Interviewer: What is the target?

Designer: It is a pyridoxamine 5'-phosphate oxidase family protein from Halosegnis, possibly just one domain of it. The binder is an 88-residue minibinder. Every structure and binding effect here is a prediction, and none of these designs has been made or assayed.

Interviewer: These are the sequences.

Target: MEIVEDTLGVPIATFLARPLFAHIATASPDGPRDSPVWFLYDEETETVWIDADRASNSFTDRIEEDERVAVSVVDSEPARGLIQHVGVRGTATLEPFDAERAGRLYAKYLGAGRETWDDRFHTYVEQPPDSATLVRVEPETVVARDQSYRPAPTY

Starting binder: HRLSRERREAYLEFVSRMLRLLADGSDESAAEAEAGLAEAGEIYSAEELEEIALLINEYMKDSDLDDDELGNAMYLISRVRNLAWRKS

In silico complex, binder last:
Amino acid sequence: MEIVEDTLGVPIATFLARPLFAHIATASPDGPRDSPVWFLYDEETETVWIDADRASNSFTDRIEEDERVAVSVVDSEPARGLIQHVGVRGTATLEPFDAERAGRLYAKYLGAGRETWDDRFHTYVEQPPDSATLVRVEPETVVARDQSYRPAPTY
Amino acid sequence: HRLSRERREAYLEFVSRMLRLLADGSDESAAEAEAGLAEAGEIYSAEELEEIALLINEYMKDSDLDDDELGNAMYLISRVRNLAWRKS
Repeated sequence: MEIVEDTLGVPIATFLARPLFAHIATASPDGPRDSPVWFLYDEETETVWIDADRASNSFTDRIEEDERVAVSVVDSEPARGLIQHVGVRGTATLEPFDAERAGRLYAKYLGAGRETWDDRFHTYVEQPPDSATLVRVEPETVVARDQSYRPAPTY
Repeated sequence: HRLSRERREAYLEFVSRMLRLLADGSDESAAEAEAGLAEAGEIYSAEELEEIALLINEYMKDSDLDDDELGNAMYLISRVRNLAWRKS
């Protein structure tokens, strides 16, 4: 992958390890679509993995038709003047569901105590339905920016 | 009995309110949800925010959520856990 710009001030992998929400942009004949997703970044392979199910996530159909995607991850808090983001452009594929990878992805957002997880996530890691999949994104270009500002003191 | 009754009720009221605002989807409800998250970040400790995140897990377990409702809960968990991260 090519890092086009990096003003983030922390390693990109450290930023992407946080339980931040992501958006994946997918192409279609009718124009782009934006979908809210959970994700896991694998630093060793430099890949982004996205939680998906073909029965409920229409972006999976769009990826099969056109592999070009963009992924954005934003950390923003206007009251503190915080705005940091990572944008990825690349290609996506639907991969066979992998319970170990999915389990790590779920733990990132739900916490390590699996007993607290909704049964659907247990089902995915123990007996995944045929529709279960993971989207693998291969980043081609990455932009990472800290655009934070100092708001006026309000006390 | 991992939480006191009073703390649990307060956290569940927060979670329920946020999920109703997210489900509404209007610009006004979205702004109110953002204000609620900002307030939670001010008044709750990192430990309390993590406990709230666990209650969102419980909400998902105890409810018959459709895909949109599940997506809202997944979004809210991410927001709450990131607030906890900022305070740790």

Where is the site?

Designer: The binder's fourth helix lies across target residues Arg18 to Phe21, Trp38, Asp75, Glu77 and Tyr109. Its third helix meets the target stretch from Leu110 to Asp118, near Arg120 and Phe121. The starting binder is our first incumbent, the best design so far, on which each trial is built and against which it is judged.

Interviewer: The first trial changes binder Lys61 to Ser. In the third helix, the lysine hydrogen-bonds to the backbone of target Glu115 and lies against Thr116, Trp117 and Asp118. What happens?

Designer: Computed binding goes down sharply, and no reliable bound arrangement emerges. Serine is probably too short to reach that surface. Lys61 stays.

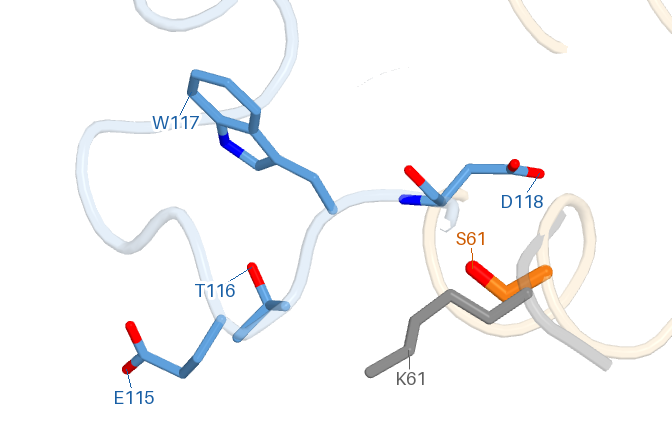
Binder Lys61 to Ser beside target Glu115, Thr116, Trp117 and Asp118, with the old side chain gray, the new one orange and target residues blue. Dashes in these pictures mark polar contacts in a single prediction; only those that persist from model to model count as bonds in the text.

Interviewer: Next come binder Ala35 to Arg and Leu70 to Phe. Ala35, in the second helix, has no consistent target contact, while Leu70, in the fourth, rests on target Arg120.

Designer: Predicted affinity decreases, so neither is kept. Arg35 finds no steady partner either. Phe70 reaches target Asp118 and Phe121 as well as Arg120, but binder Lys61 loses touch with Trp117. The ring may disturb its neighbor, though the two edits can't be separated.

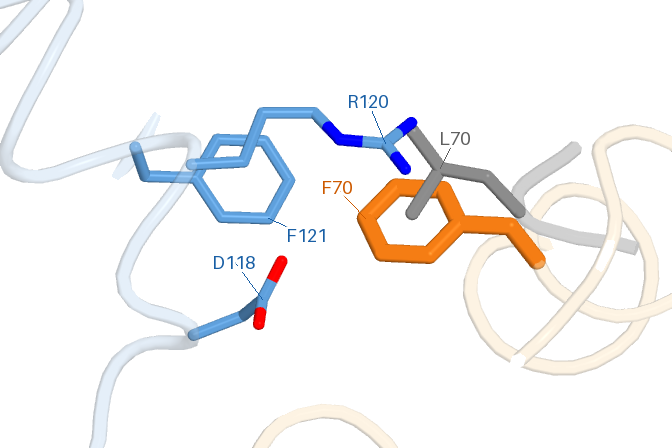
Binder Leu70 to Phe, with target Asp118, Arg120 and Phe121.

Interviewer: What about binder Leu55 to Ala? It is in the third helix and makes no regular contact with the target.

Designer: Computed binding goes down, and the incumbent stands. The alanine has no steady contact either, yet binder Ser78 loses its hydrogen bond to the backbone of target Phe21. Perhaps the leucine helps hold the binder's helices in position.

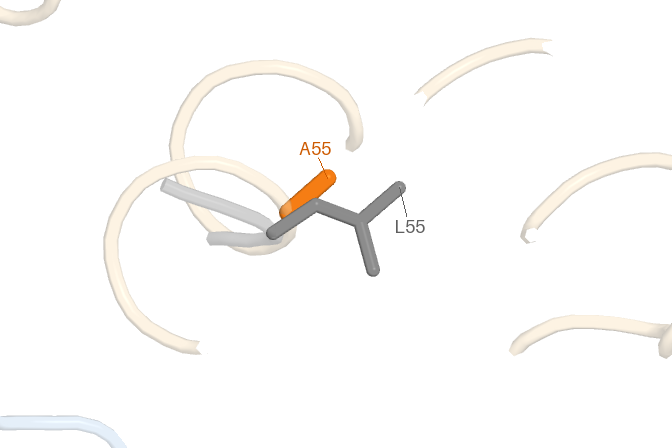
Binder Leu55 to Ala, with no target residue near enough to draw.

Interviewer: Now binder Tyr75 to Ala, in the fourth helix, where the tyrosine sits against target Phe21.

Designer: There is a large decrease in predicted affinity, with no trustworthy placement of the binder. A methyl group presumably cannot replace the broad contact between two aromatic side chains. Tyr75 remains.

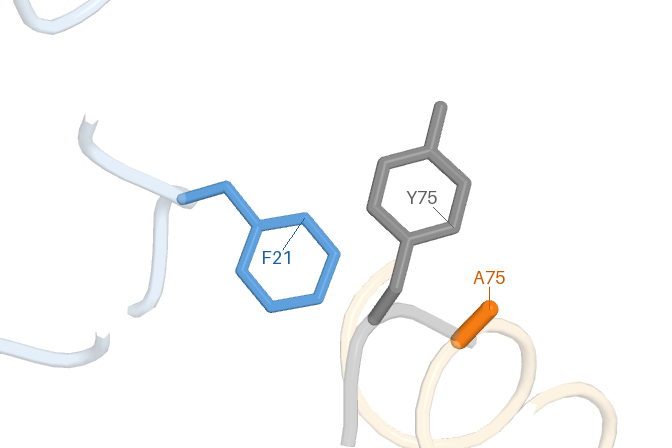
Binder Tyr75 to Ala, next to target Phe21.

Interviewer: Then binder Lys61 to Phe, at the position that touches target Glu115 through Asp118.

Designer: Predicted affinity increases, making this the incumbent. Phe61 lies against target Asp118, Arg120 and Phe121, and its backbone hydrogen-bonds to Arg120. Binder Asp62 gains a salt bridge to that arginine, while binder Leu54 and Ile77 pick up target Leu110 and Trp38, respectively. Binder Asn57 gives up its hydrogen bonds to target Leu110 and Thr116. The likely advantage is a broad, flat side chain, which suits both an aromatic neighbor and the face of an arginine.

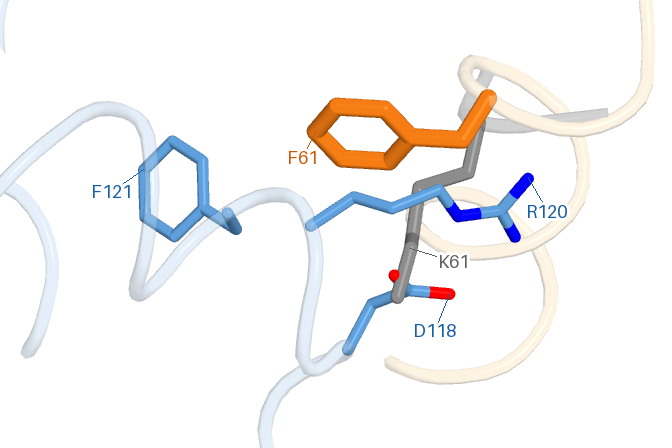
Binder Lys61 to Phe, with target Asp118, Arg120 and Phe121.

Interviewer: How does binder Ser78 to Ile fare? In the fourth helix, the serine nestles against target Phe21 and Tyr109 and hydrogen-bonds to Trp38.

Designer: Computed binding goes down steeply, leaving the binding mode uncertain. Isoleucine has no hydroxyl and is probably too bulky for the space among those rings. We keep Ser78.

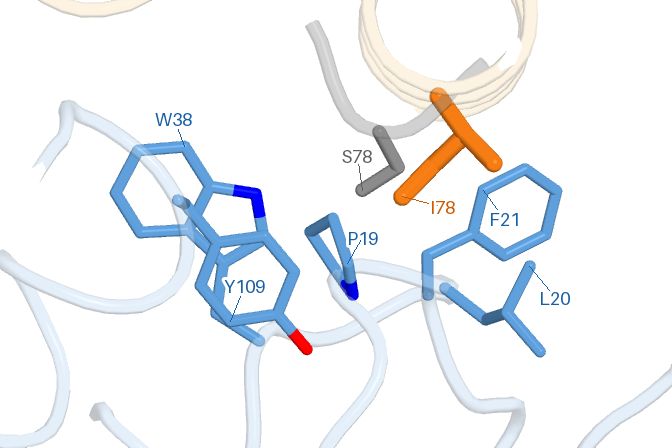
Binder Ser78 to Ile, among target Pro19, Leu20, Phe21, Trp38 and Tyr109.

Interviewer: This trial pairs binder Phe61 to Lys with Trp85 to Phe. Phe61 covers target Asp118, Arg120 and Phe121, and Trp85, in the fourth helix, leans on target Arg18.

Designer: The pair decreases predicted affinity and is dropped. Phe85 still meets Arg18. Lys61 bonds to the target's Glu115 backbone again and binder Asn57 recovers its hydrogen bonds, but the salt bridge from binder Asp62 to target Arg120 disappears. Undoing the earlier gain could explain the result, so the effect of Phe85 alone is unknown.

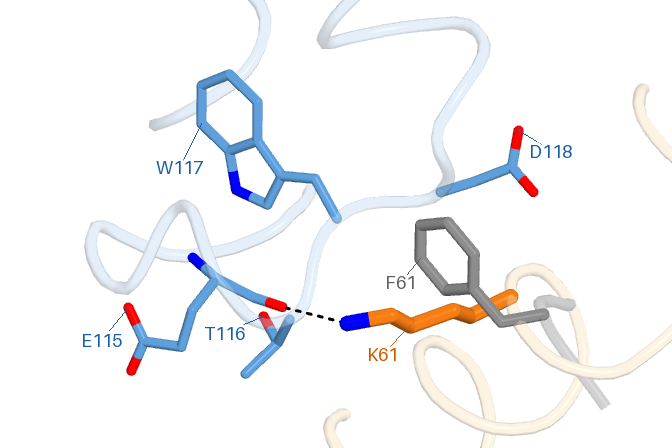
Binder Phe61 to Lys, with target Glu115, Thr116, Trp117 and Asp118.

Interviewer: Consider binder Asn82 to Gln. This fourth-helix asparagine hydrogen-bonds to target Arg18 and Asp75 and touches Leu20.

Designer: Predicted affinity decreases greatly, and no convincing complex forms in the prediction. Glutamine offers the same amide one carbon farther out, which probably misaligns it with both polar partners. Asn82 stays.

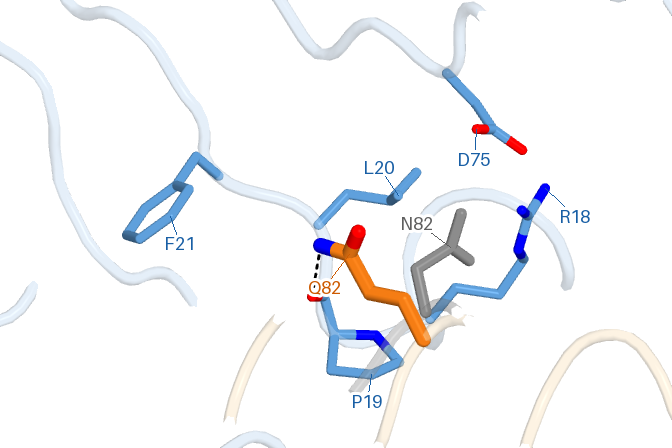
Binder Asn82 to Gln, with target Arg18, Pro19, Leu20, Phe21 and Asp75.

Interviewer: And binder Ser78 to Leu, again amid target Phe21, Trp38 and Tyr109?

Designer: Down goes computed binding, by a wide margin, with no dependable bound structure. Leucine branches farther from the backbone than isoleucine, yet the outcome is similar. Added bulk, loss of the hydroxyl or both may be responsible, and the serine is retained.

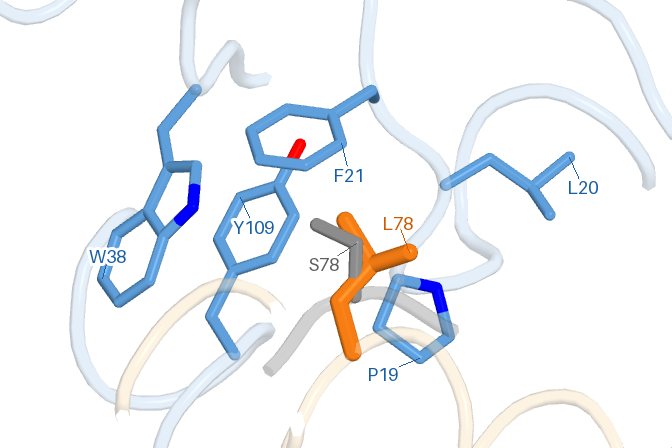
Binder Ser78 to Leu, among target Pro19, Leu20, Phe21, Trp38 and Tyr109.

Interviewer: Next is binder Met74 to Ile, in the fourth helix. The methionine lies on target Trp38, and its backbone hydrogen-bonds to that residue.

Designer: Computed binding goes far down, and the binder's position becomes unclear. A flexible, unbranched methionine can probably mold itself to the tryptophan in a way that the shorter, branched isoleucine cannot. Met74 remains.

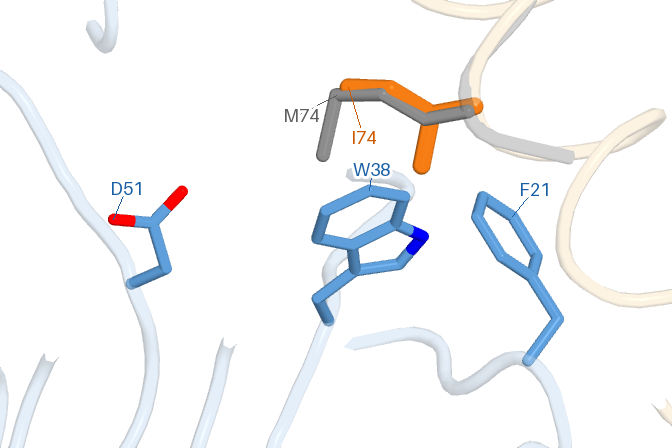
Binder Met74 to Ile, with target Phe21, Trp38 and Asp51.

Interviewer: What follows from binder Leu54 to Lys? In the third helix, the leucine contacts target Leu110 and Thr116.

Designer: Predicted affinity decreases, so Leu54 stays. The lysine only grazes Thr116. Binder Ile77 also loses target Leu110, although binder Asn57 gains contact with target Phe121. A charged side chain seems a poor fit for this small hydrophobic cluster.

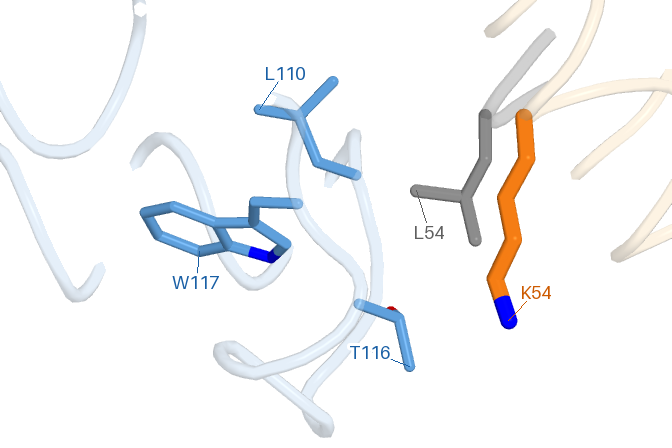
Binder Leu54 to Lys, with target Leu110, Thr116 and Trp117.

Interviewer: Now binder Asp67 to Asn, in the fourth helix, where the aspartate just brushes target Ser56.

Designer: Computed binding goes up, and Asn67 joins Phe61 in the incumbent. The asparagine hydrogen-bonds to the backbone of Ser56. Its amide can donate a hydrogen bond where a carboxylate cannot, though simply shedding the negative charge could be what helps.

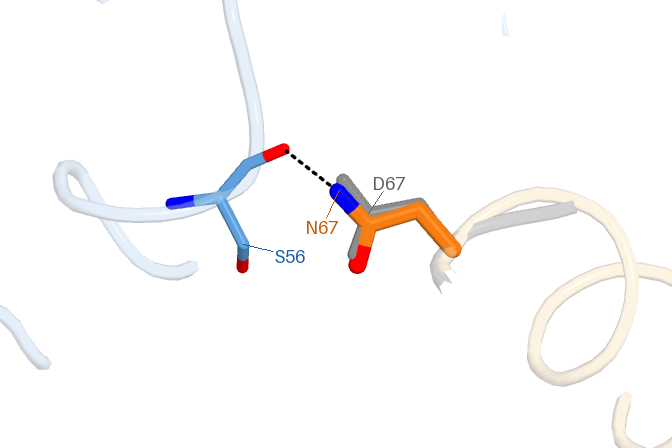
Binder Asp67 to Asn, beside target Ser56.

Interviewer: Take binder Glu34 to Asp together with Leu54 to Tyr. Glu34, in the second helix, lightly touches target Pro78, and Leu54 now meets target Leu110, Thr116 and Trp117.

Designer: Predicted affinity decreases markedly, with no credible docking, and both edits are discarded. Tyrosine may be too large for the leucine's place, but the shorter acid at 34 could contribute.

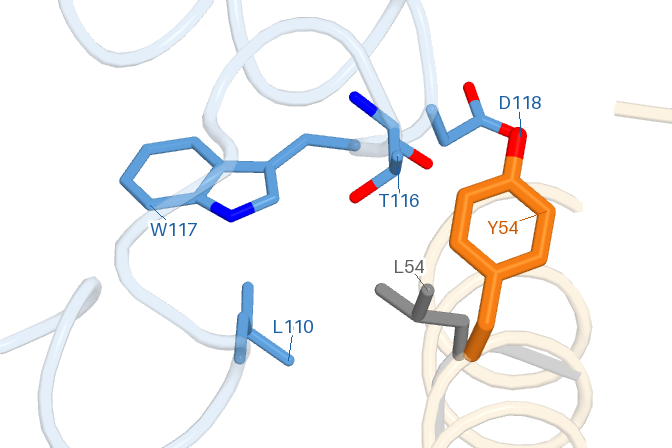
Binder Leu54 to Tyr, with target Leu110, Thr116, Trp117 and Asp118.

Interviewer: Then binder Ala33 to Val with Asn67 to Thr. Ala33, in the second helix, has no lasting target contact, and Asn67 has its bond to the target's Ser56 backbone.

Designer: Predicted affinity increases, and both edits enter the incumbent. Val33 makes no steady contact, and Thr67 only skims target Ser56 and Asn57, so the contacts don't explain the gain and neither edit can take the credit. The Ser56 hydrogen bond appears dispensable. What Asn and Thr share is a polar side chain without a charge.

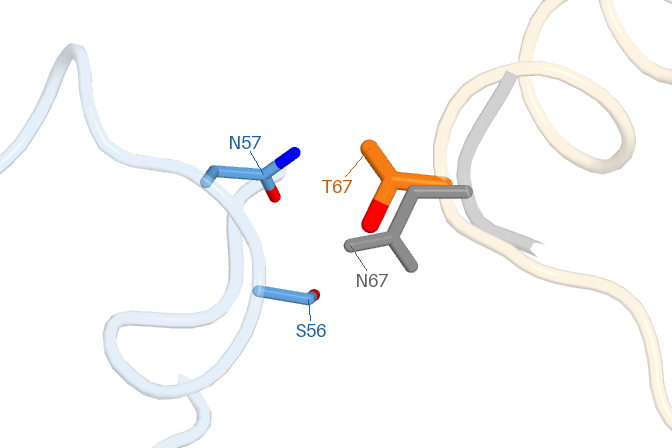
Binder Asn67 to Thr, with target Ser56 and Asn57.

Interviewer: What about binder Asp62 to Ala? From the third helix, the aspartate forms the salt bridge with target Arg120.

Designer: Computed binding goes down. Alanine hardly reaches the arginine and cannot pair with its charge, suggesting that the salt bridge contributes. Asp62 is kept.

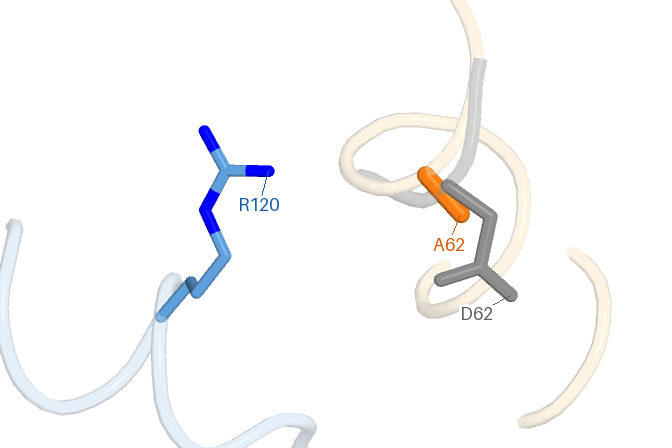
Binder Asp62 to Ala, beside target Arg120.

Interviewer: Here binder Leu54 to Tyr comes with Leu83 to Met. Leu54 rests on target Leu110 and Thr116, while Leu83, in the fourth helix, makes glancing contact with target Glu77.

Designer: The decrease in predicted affinity is large, and the complex can't be modelled with confidence. The incumbent holds. Tyr54 is common to two such results, which points toward crowding there, although it is never tried alone.

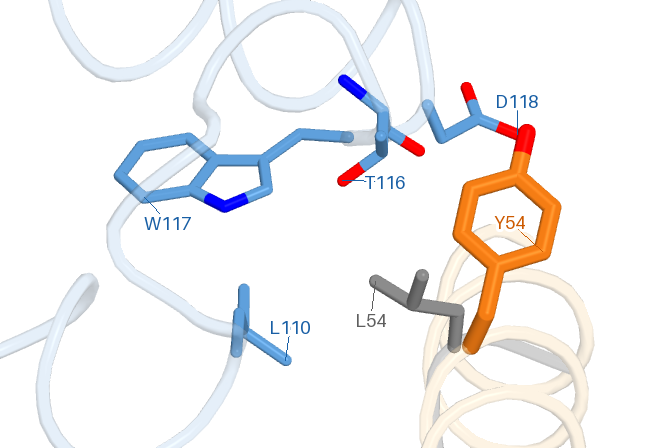
Binder Leu54 to Tyr, near target Leu110, Thr116, Trp117 and Asp118.

Interviewer: And binder Phe61 to Ala with Tyr75 to Gln? Phe61 lies against target Asp118, Arg120 and Phe121, and Tyr75 against target Phe21.

Designer: Computed binding goes down heavily, without a well-defined bound position, so neither is kept. Aromatic contacts are removed from both helices at once. Either loss might suffice, given the earlier results with Ser61 and Ala75.

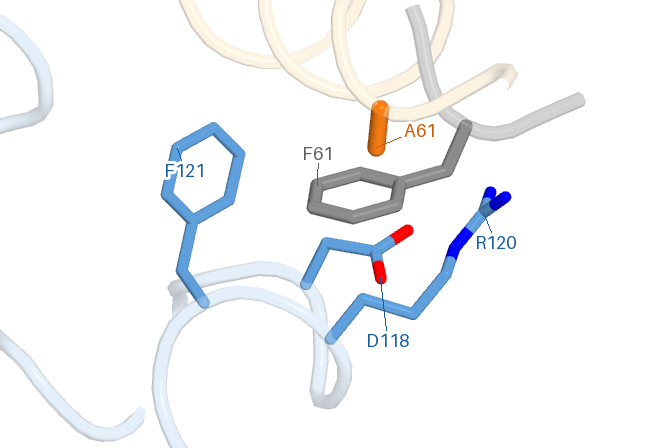
Binder Phe61 to Ala, with target Asp118, Arg120 and Phe121.

Interviewer: Which design comes out best overall?

Designer: The one carrying Ala33 to Val, Lys61 to Phe and Asp67 to Thr. Its predicted affinity increases greatly over the start, and its interface is modelled with confidence.

Final binder: HRLSRERREAYLEFVSRMLRLLADGSDESAAEVEAGLAEAGEIYSAEELEEIALLINEYMFDSDLDTDELGNAMYLISRVRNLAWRKS

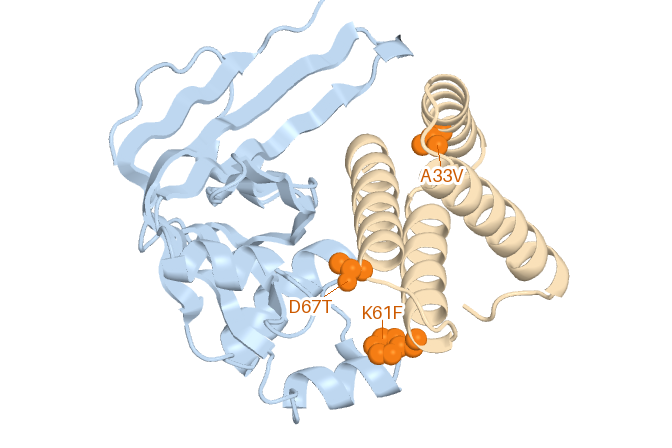
The final complex, with the target pale blue, the binder pale orange and the side chains that differ from the start as orange spheres.

Interviewer: So what does this target want from a binder?

Designer: In the binder's fourth helix, the predictions favor flexible Met74 against target Trp38, aromatic Tyr75 against Phe21, small, polar Ser78 among the target's rings, and the short amide of Asn82 between Arg18 and Asp75. Binder Ile77, Arg81, Trp85 and Arg86 complete that face, though none is varied alone. At the edge, position 67 seems to prefer a neutral polar residue.

In the third helix, they favor Phe61 against target Arg120 and Phe121, acidic Asp62 to pair with Arg120, and a medium-sized hydrophobic residue at 54 against Leu110. Leu55 is worth keeping despite having no steady target contact.

They argue against bulky hydrophobic residues at 78, isoleucine at 74, a longer amide at 82, small side chains at 61 or 75, and lysine, or probably tyrosine, at 54.